The target is the cleavage/polyadenylation specificity factor A subunit N-terminal domain-containing protein from Dreissena polymorpha.

Target sequence: MLLCFAVDRCVVSPTGDKLYIINRLQHKLLTLARDGTLVATLTFPAVESPQDVHVTPACQVLLICGMQILQIDSEGRSKLATLVTDRDGVYFPLSVCFSSTTSSIIVGMLMNNNIMVFRVK

Starting nanobody, numbered sequentially along the chain: QVQLVESGGGLVQAGGSLRLSCVVSGSISSSYVNGWYRQAPGKQRELVAAIHSSGSTFYVDSVKGRFTISKDNAKKTVYLQMNSLKPEDTADYFCNLYDLTGRRPEVWGQGTQVTVSS

Predicted complex (target, then binder):
Amino acid sequence: MLLCFAVDRCVVSPTGDKLYIINRLQHKLLTLARDGTLVATLTFPAVESPQDVHVTPACQVLLICGMQILQIDSEGRSKLATLVTDRDGVYFPLSVCFSSTTSSIIVGMLMNNNIMVFRVK
Amino acid sequence: QVQLVESGGGLVQAGGSLRLSCVVSGSISSSYVNGWYRQAPGKQRELVAAIHSSGSTFYVDSVKGRFTISKDNAKKTVYLQMNSLKPEDTADYFCNLYDLTGRRPEVWGQGTQVTVSS
């Protein structure tokens, strides 16, 4: 299966059954099945283009969009929650990952040499 | 292609105010961060304040409550209102633009000098 669109970020689910793709210019999160079939498209406000996506071992989809870290459902169809905002001290997030060892969201930011760590319960 | 021009610097007495302007020309993306940085002689350039395309703002602790960053989208202009100025604020002030789509390089203006006399 060939992909015919721009890819700024691409991650695979732990089970290998989903592929999550960011197109920043079109402000979209695309979700593909293993065979490359388009399962879902989420479009975001142009001023808050998606920056990064990460999938936890529990198949939770974490998305940086604007100044926030969102949780997206595993099918890529809807926002389940807003997990982190600028009220939590995150400014200009660029990268996100999840640490299973500490059950924490780790956030890299444009304007800071430090990382932010947010424990998830 | 994208250009930034700062203005509004000058000499001011301690406790005074200045308003810096940064006019952005050229084609810009819909998702970006505009920043104001400053550099005193012999020191590294440091962030002062920044504004996201969504309108969210950030300030370093040394300027909180004294400086306000804002933008006028129609004029493609970013402002830094500097109140209660101190001699420690003396520096060259630079505007920049960071493209969050990854399609364009970071752009800097030429700078405008602010001198605060005691």
């Amino acid at each position: 299966m060939l992909l015919c669109f721009a890819v700024d970020r691409c991650v695979v689910s732990p089970t290998g059954d989903k592929l999550y793709i960011i197109n920043r210019l079109q402000h979209k999160l695309l979700t593909l099945a293993r065979d490359g079939t388009l399962v879902a498209t989420l479009t975001f406000p142009a001023v808050e283009s998606p920056q990064d996506v990460h999938v936890t071992p529990a198949c939770q989809v974490l998305l940086i969009c604007g100044m926030q870290i969102l949780q997206i459902d595993s099918e890529g169809r809807s926002k389940l929650a807003t997990l982190v905002t600028d009220r939590d001290g995150v400014y200009f997030p660029l990268s996100v990952c999840f640490s299973s060892t500490t059950s924490s969201i780790i956030v890299g930011m444009l304007m800071n040499n430090n990382i932010m760590v947010f424990r998830v319960k | 292609q994208v250009q930034l021009v700062e203005s509004g610097g000058g000499l001011v007495q301690a406790g005074g105010s200045l308003r810096l302007s940064c006019v952005v020309s050229g084609s810009i993306s819909s998702s970006y961060v505009n920043g104001w940085y400053r550099q005193a002689p012999g020191k590294q350039r440091e962030l002062v304040a920044a504004i996201h395309s969504s309108g969210s703002t950030f300030y370093v602790d040394s300027v909180k409550g004294r400086f306000t960053i804002s933008k006028d989208n129609a004029k493609k202009t970013v402002y830094l209102q500097m109140n209660s100025l101190k001699p420690e604020d003396t520096a060259d002030y630079f505007c920049n633009l960071y493209d969050l789509t990854g399609r364009r390089p970071e752009v800097w203006g030429q700078g405008t000098q602010v001198t605060v006399s005691s």

All structures and binding changes described here are computational predictions, not measurements.

The first step, T101Y in the binder's CDR3, is predicted to diminish binding. The threonine only grazes target D8 and R24, while the tyrosine lies against target R24, L25 and S49 and hydrogen-bonds to the backbone of A46. However, binder S53 and L100 lose their hydrogen bonds to target V47 and Q51, and binder R103 trades its salt bridge with target D8 for backbone hydrogen bonds and a place near the like-charged R24. Accommodating the ring seems to cost more than it returns, so the starting design remains the template.

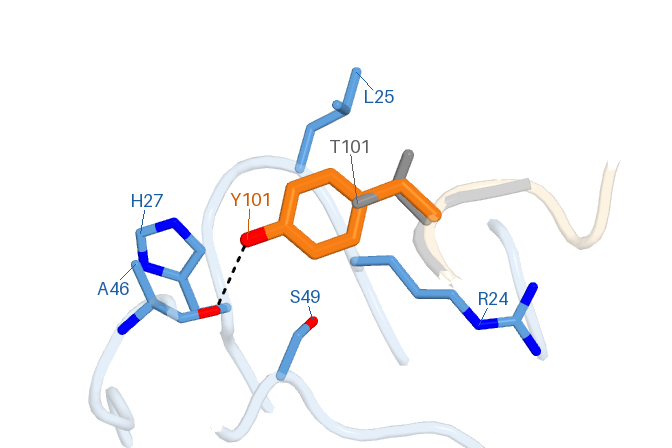
T101Y near target R24, L25, A46 and S49, with the old side chain in gray, the new one in orange and target residues in blue. Here and below, any dashes link polar atoms that lie close in one sampled model; the description keeps to bonds found in a majority of the models.

With Y98G, also in CDR3, predicted binding is much weaker. The tyrosine rests against target L110, and with glycine the model finds no reliable placement for the binder. Removing the ring probably takes away an important hydrophobic contact, and the substitution is dropped.

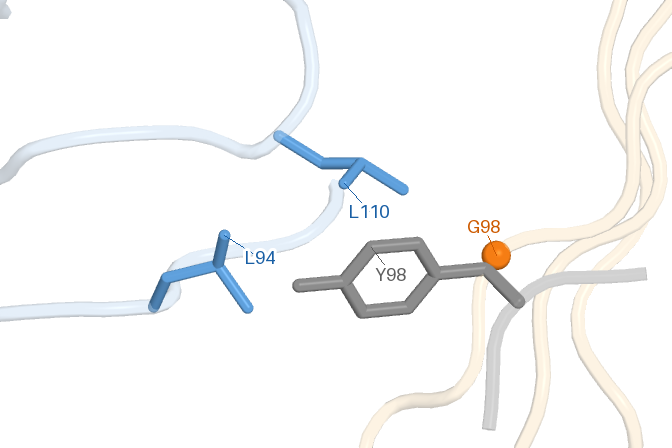
Y98G beside target L94 and L110.

E106S in CDR3 leaves predicted binding essentially unchanged. Neither side chain contacts the target consistently, and a new contact between binder V33 and target M111 brings no evident benefit. The template keeps E106.

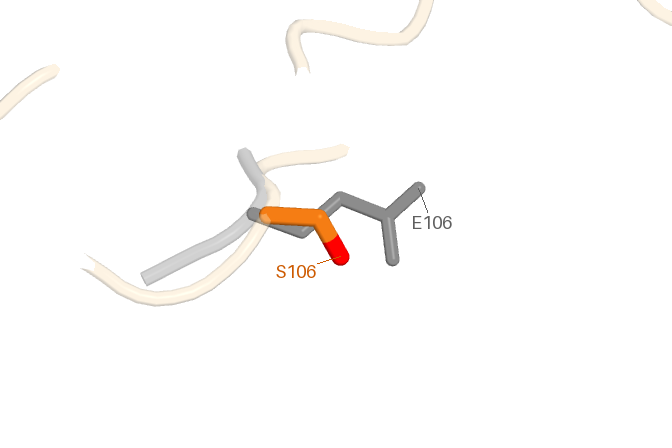
E106S, with no target residue close enough to show.

In CDR2, H52F is predicted to destabilize the complex severely. The histidine sits against target M67 and F92, but the phenylalanine variant cannot be placed with confidence. Although these neighbors are hydrophobic, the site may need histidine's smaller ring or its polar nitrogens. H52 stays.

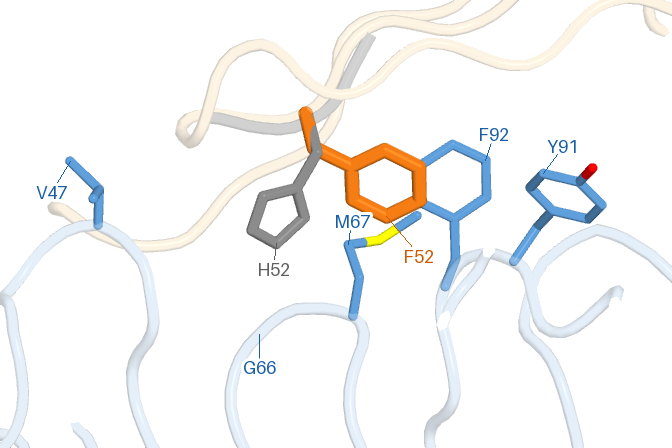
H52F laid onto the earlier design's pose, near target G66, M67, Y91 and F92.

The variant carrying S54N in CDR2 is expected to be a stronger binder. Serine simply touches target E48, whereas asparagine keeps that contact and adds a hydrogen bond. Its longer side chain likely brings an amide donor within reach of the acidic residue. This design becomes the template.

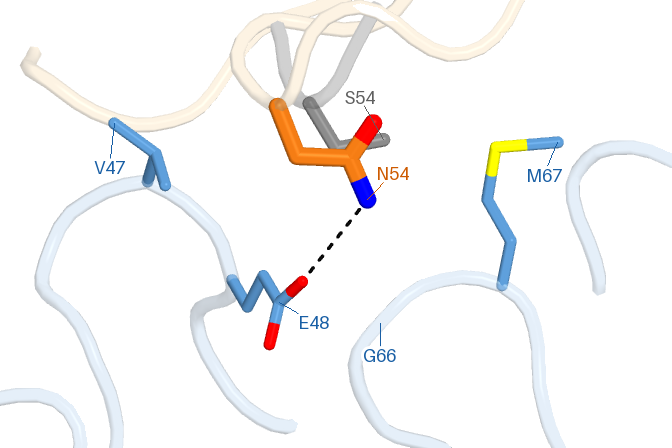
S54N near target V47, E48, G66 and M67.

The next step pairs S56G in CDR2 with P105W in CDR3, and predicted binding is improved. Glycine gives up most of the serine's contact with target M67, and neither residue at binder position 105 holds a steady contact in this model. Elsewhere, binder H52 reaches target G66, and the backbones of binder T101 and target L25 form a hydrogen bond. Binder R103 leaves L25, and binder R104 approaches the like-charged target R24. The loops may settle more favorably, but neither substitution can be credited alone. Both enter the template.

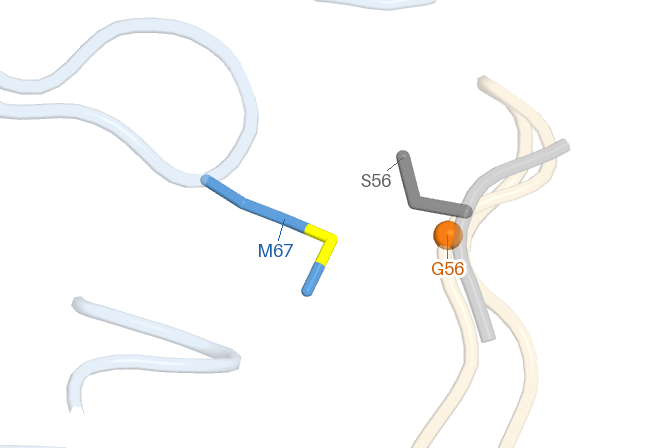
S56G beside target M67.

Y98D in CDR3 is predicted to diminish binding sharply. Aspartate still touches target L110, although binder H52 loses its contact with target G66. A short, charged side chain is probably a poor replacement for an aromatic ring against leucine, which agrees with the glycine result. The tyrosine is retained.

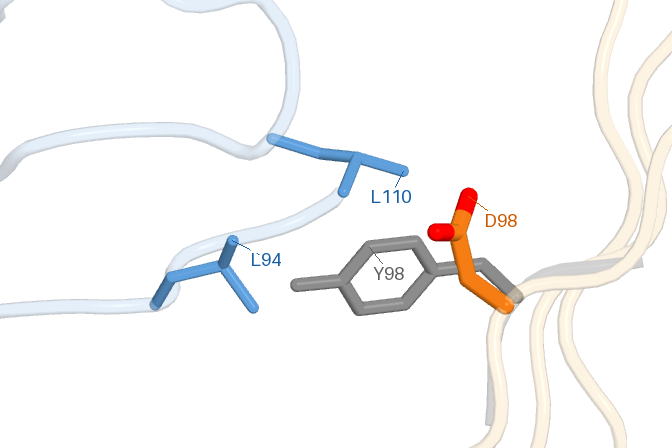
Y98D beside target L94 and L110.

For S30A in CDR1, predicted binding is about the same. Alanine stays against target A46 but cannot make the serine's hydrogen bond to that residue's backbone, and binder S31 loses a contact with target S49. The bond from S30 therefore appears dispensable. With nothing gained, the template keeps the serine.

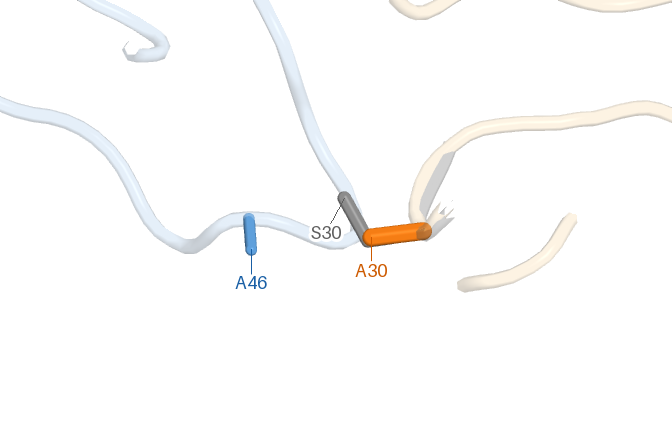
S30A beside target A46.

L100S in CDR3 is expected to give a far weaker binder. The leucine leans on target Q51 and hydrogen-bonds to it through its own backbone, while the serine variant has no dependable binding pose. Serine has the same backbone groups, so the leucine side chain probably supplies needed packing or holds the loop in position. The substitution is discarded.

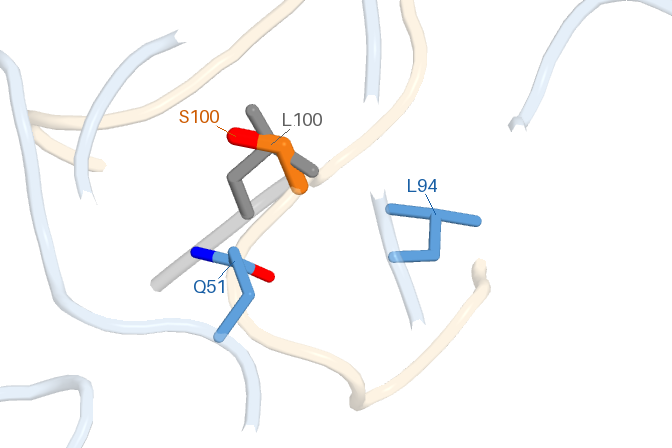
L100S laid onto the earlier design's pose, near target Q51 and L94.

Predicted binding is greatly reduced by S31I in CDR1. In the template, the serine touches target V47 and S49 and hydrogen-bonds to their backbones, whereas isoleucine makes no lasting contact. Binder S30 also lets go of target A46, and binder N54 takes over from S53 against target V47. A bulky side chain with no hydroxyl seems to disrupt the close fit along this target loop, so S31 stays.

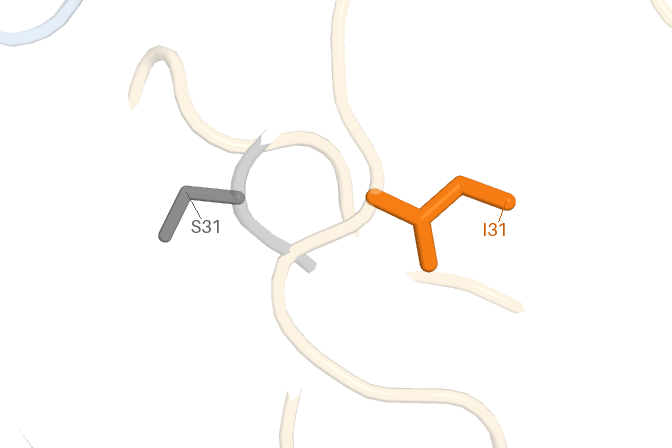
S31I, with the old binder laid onto the new pose and no target residue close enough to show.

G102Y in CDR3 is predicted to boost binding. The glycine brushes target D8 and R24, and the tyrosine makes only slight contact with target L25. Binder T101 and R103 now rest against target R24, and R103 replaces binder R104 near its positive charge. Meanwhile, T101 loses its backbone hydrogen bond to target L25, and binder S31 loses some contact with target S49. The ring's own contact hardly explains the gain, which may come from reshaping the loop. Y102 joins the template.

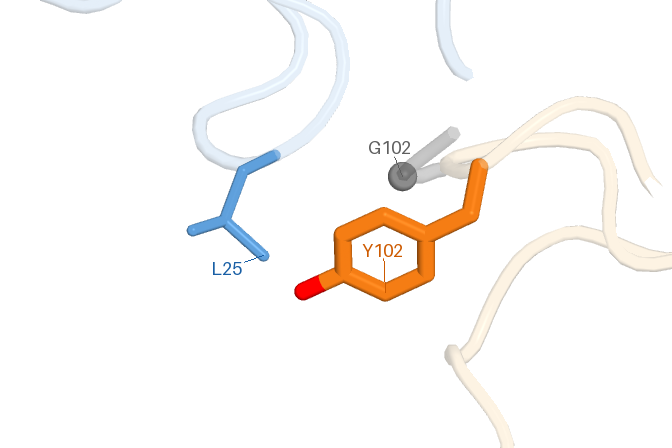
G102Y near target L25.

When Y98H and R103S are made together in CDR3, predicted binding is far weaker. Binder Y98 now spans target L94 and L110, but histidine reaches only L110. Binder R103 lies against target R24 and L94 and hydrogen-bonds to the backbone of Q51, and serine keeps none of this, although binder R104 picks up the Q51 bond. Binder T101 also leaves target R24, and binder W105 loses the contact it has by now made with target L110. Either substitution could be responsible, and neither is kept.

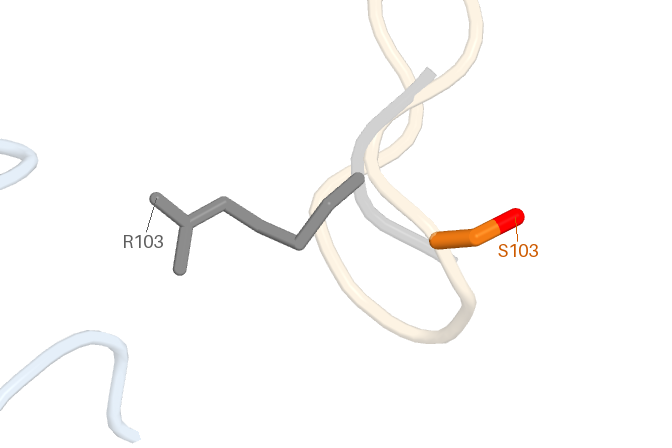
R103S, with the old binder laid onto the new pose and no target residue close enough to show.

Combining F58S in CDR2 with Y98H in CDR3 is predicted to destabilize the complex greatly. Serine still touches target Y91 and F92, but offers their rings much less surface than phenylalanine does. Histidine again misses target L94, and binder W105 again loses target L110. The recurring losses cast suspicion on Y98H without separating its effect from that of F58S. The template is unchanged.

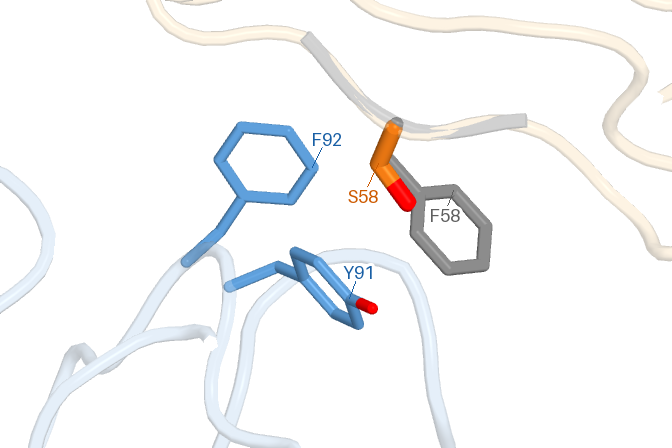
F58S beside target Y91 and F92.

R103Y in CDR3 is expected to make a weaker binder. Tyrosine loses the arginine's contacts with target R24 and L94 and its hydrogen bond to the Q51 backbone. Binder R104 takes up that bond and binder Y102 settles against target L25, but binder T101 and W105 disengage from target R24 and L110. Arginine's reach and hydrogen bonding appear to outweigh any repulsion from R24, so it stays.

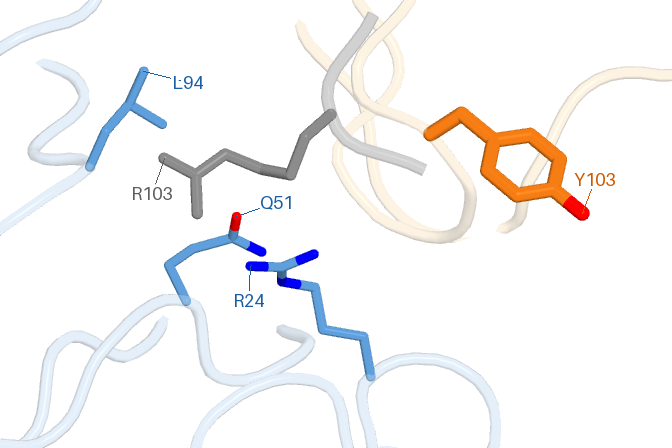
R103Y near target R24, Q51 and L94.

With S53D in CDR2, predicted binding is reduced by a wide margin. Aspartate remains against target V47 but loses the serine's hydrogen bond to its backbone. Binder S30 also loses contact with target A46, and binder S31 loses its bond to the backbone of target S49. A carboxylate cannot donate a hydrogen bond as a hydroxyl does, and nearby target E48 may repel it. The serine is kept.

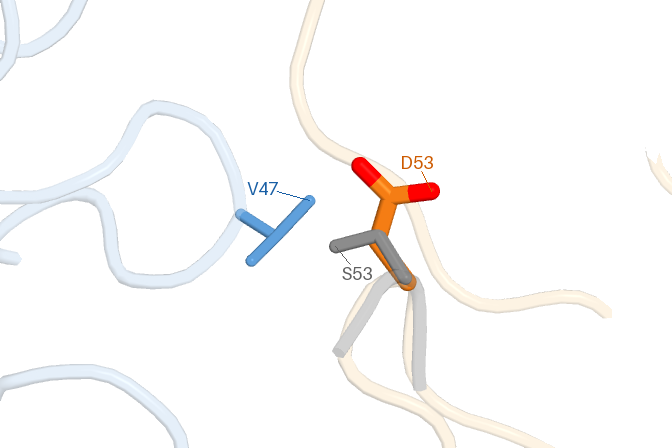
S53D beside target V47.

R103F in CDR3 is predicted to diminish binding. Like tyrosine, phenylalanine finds no stable contact to replace those of the arginine, and binder T101 and W105 again lose target R24 and L110. Binder Y102 gains contact with target L25 and a backbone hydrogen bond to R24, apparently too little to compensate. A rigid ring seems unable to do the work of the long, flexible arginine, and the substitution is dropped.

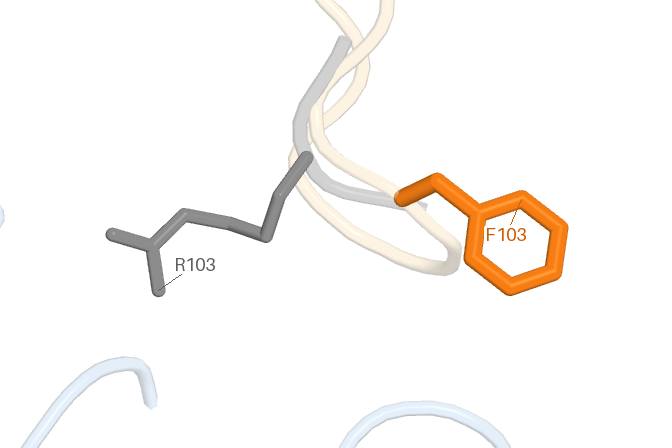
R103F, with the old binder laid onto the new pose and no target residue close enough to show.

The best design overall carries S54N, S56G, G102Y and P105W. It has a confidently modelled interface and is expected to be a much stronger binder than the starting nanobody.

Final sequence: QVQLVESGGGLVQAGGSLRLSCVVSGSISSSYVNGWYRQAPGKQRELVAAIHSNGGTFYVDSVKGRFTISKDNAKKTVYLQMNSLKPEDTADYFCNLYDLTYRRWEVWGQGTQVTVSS

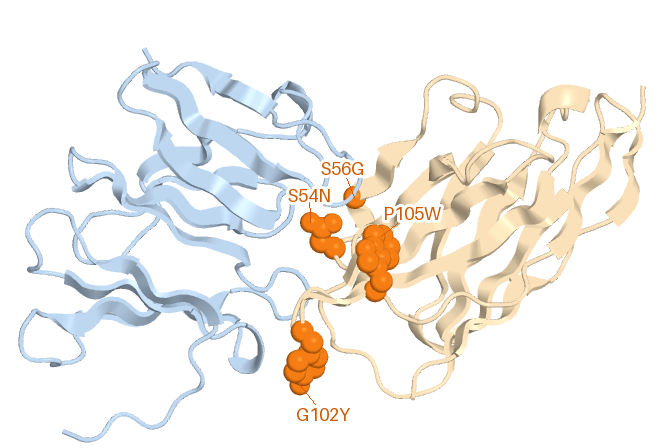
The final complex, with the target in pale blue, the binder in pale orange and the side chains that differ from the start as orange spheres.

Along the target loop from A46 to S49, the predictions favor small, neutral hydrogen-bond donors: serines at binder positions 31 and 53 for the backbone, and asparagine at 54 for E48. Isoleucine at 31 and aspartate at 53 are best avoided, while position 30 tolerates alanine.

Against the target's largely hydrophobic surface, they favor binder Y98 on L94 and L110, and histidine over phenylalanine at binder position 52 beside M67 and F92. Small or charged replacements for Y98 fare badly. Binder F58, against target Y91 and F92, is worth keeping, though it is never changed alone.

Around target R24, L25 and Q51, the predictions favor leucine at binder position 100, threonine at 101, tyrosine at 102 and arginine at 103, with G56 and W105 supported only as a pair. Aromatic rings at 101 or 103 and serine at 100 reduce predicted binding, so added bulk in CDR3 seems useful only where it lets the neighboring residues keep their hold on the target.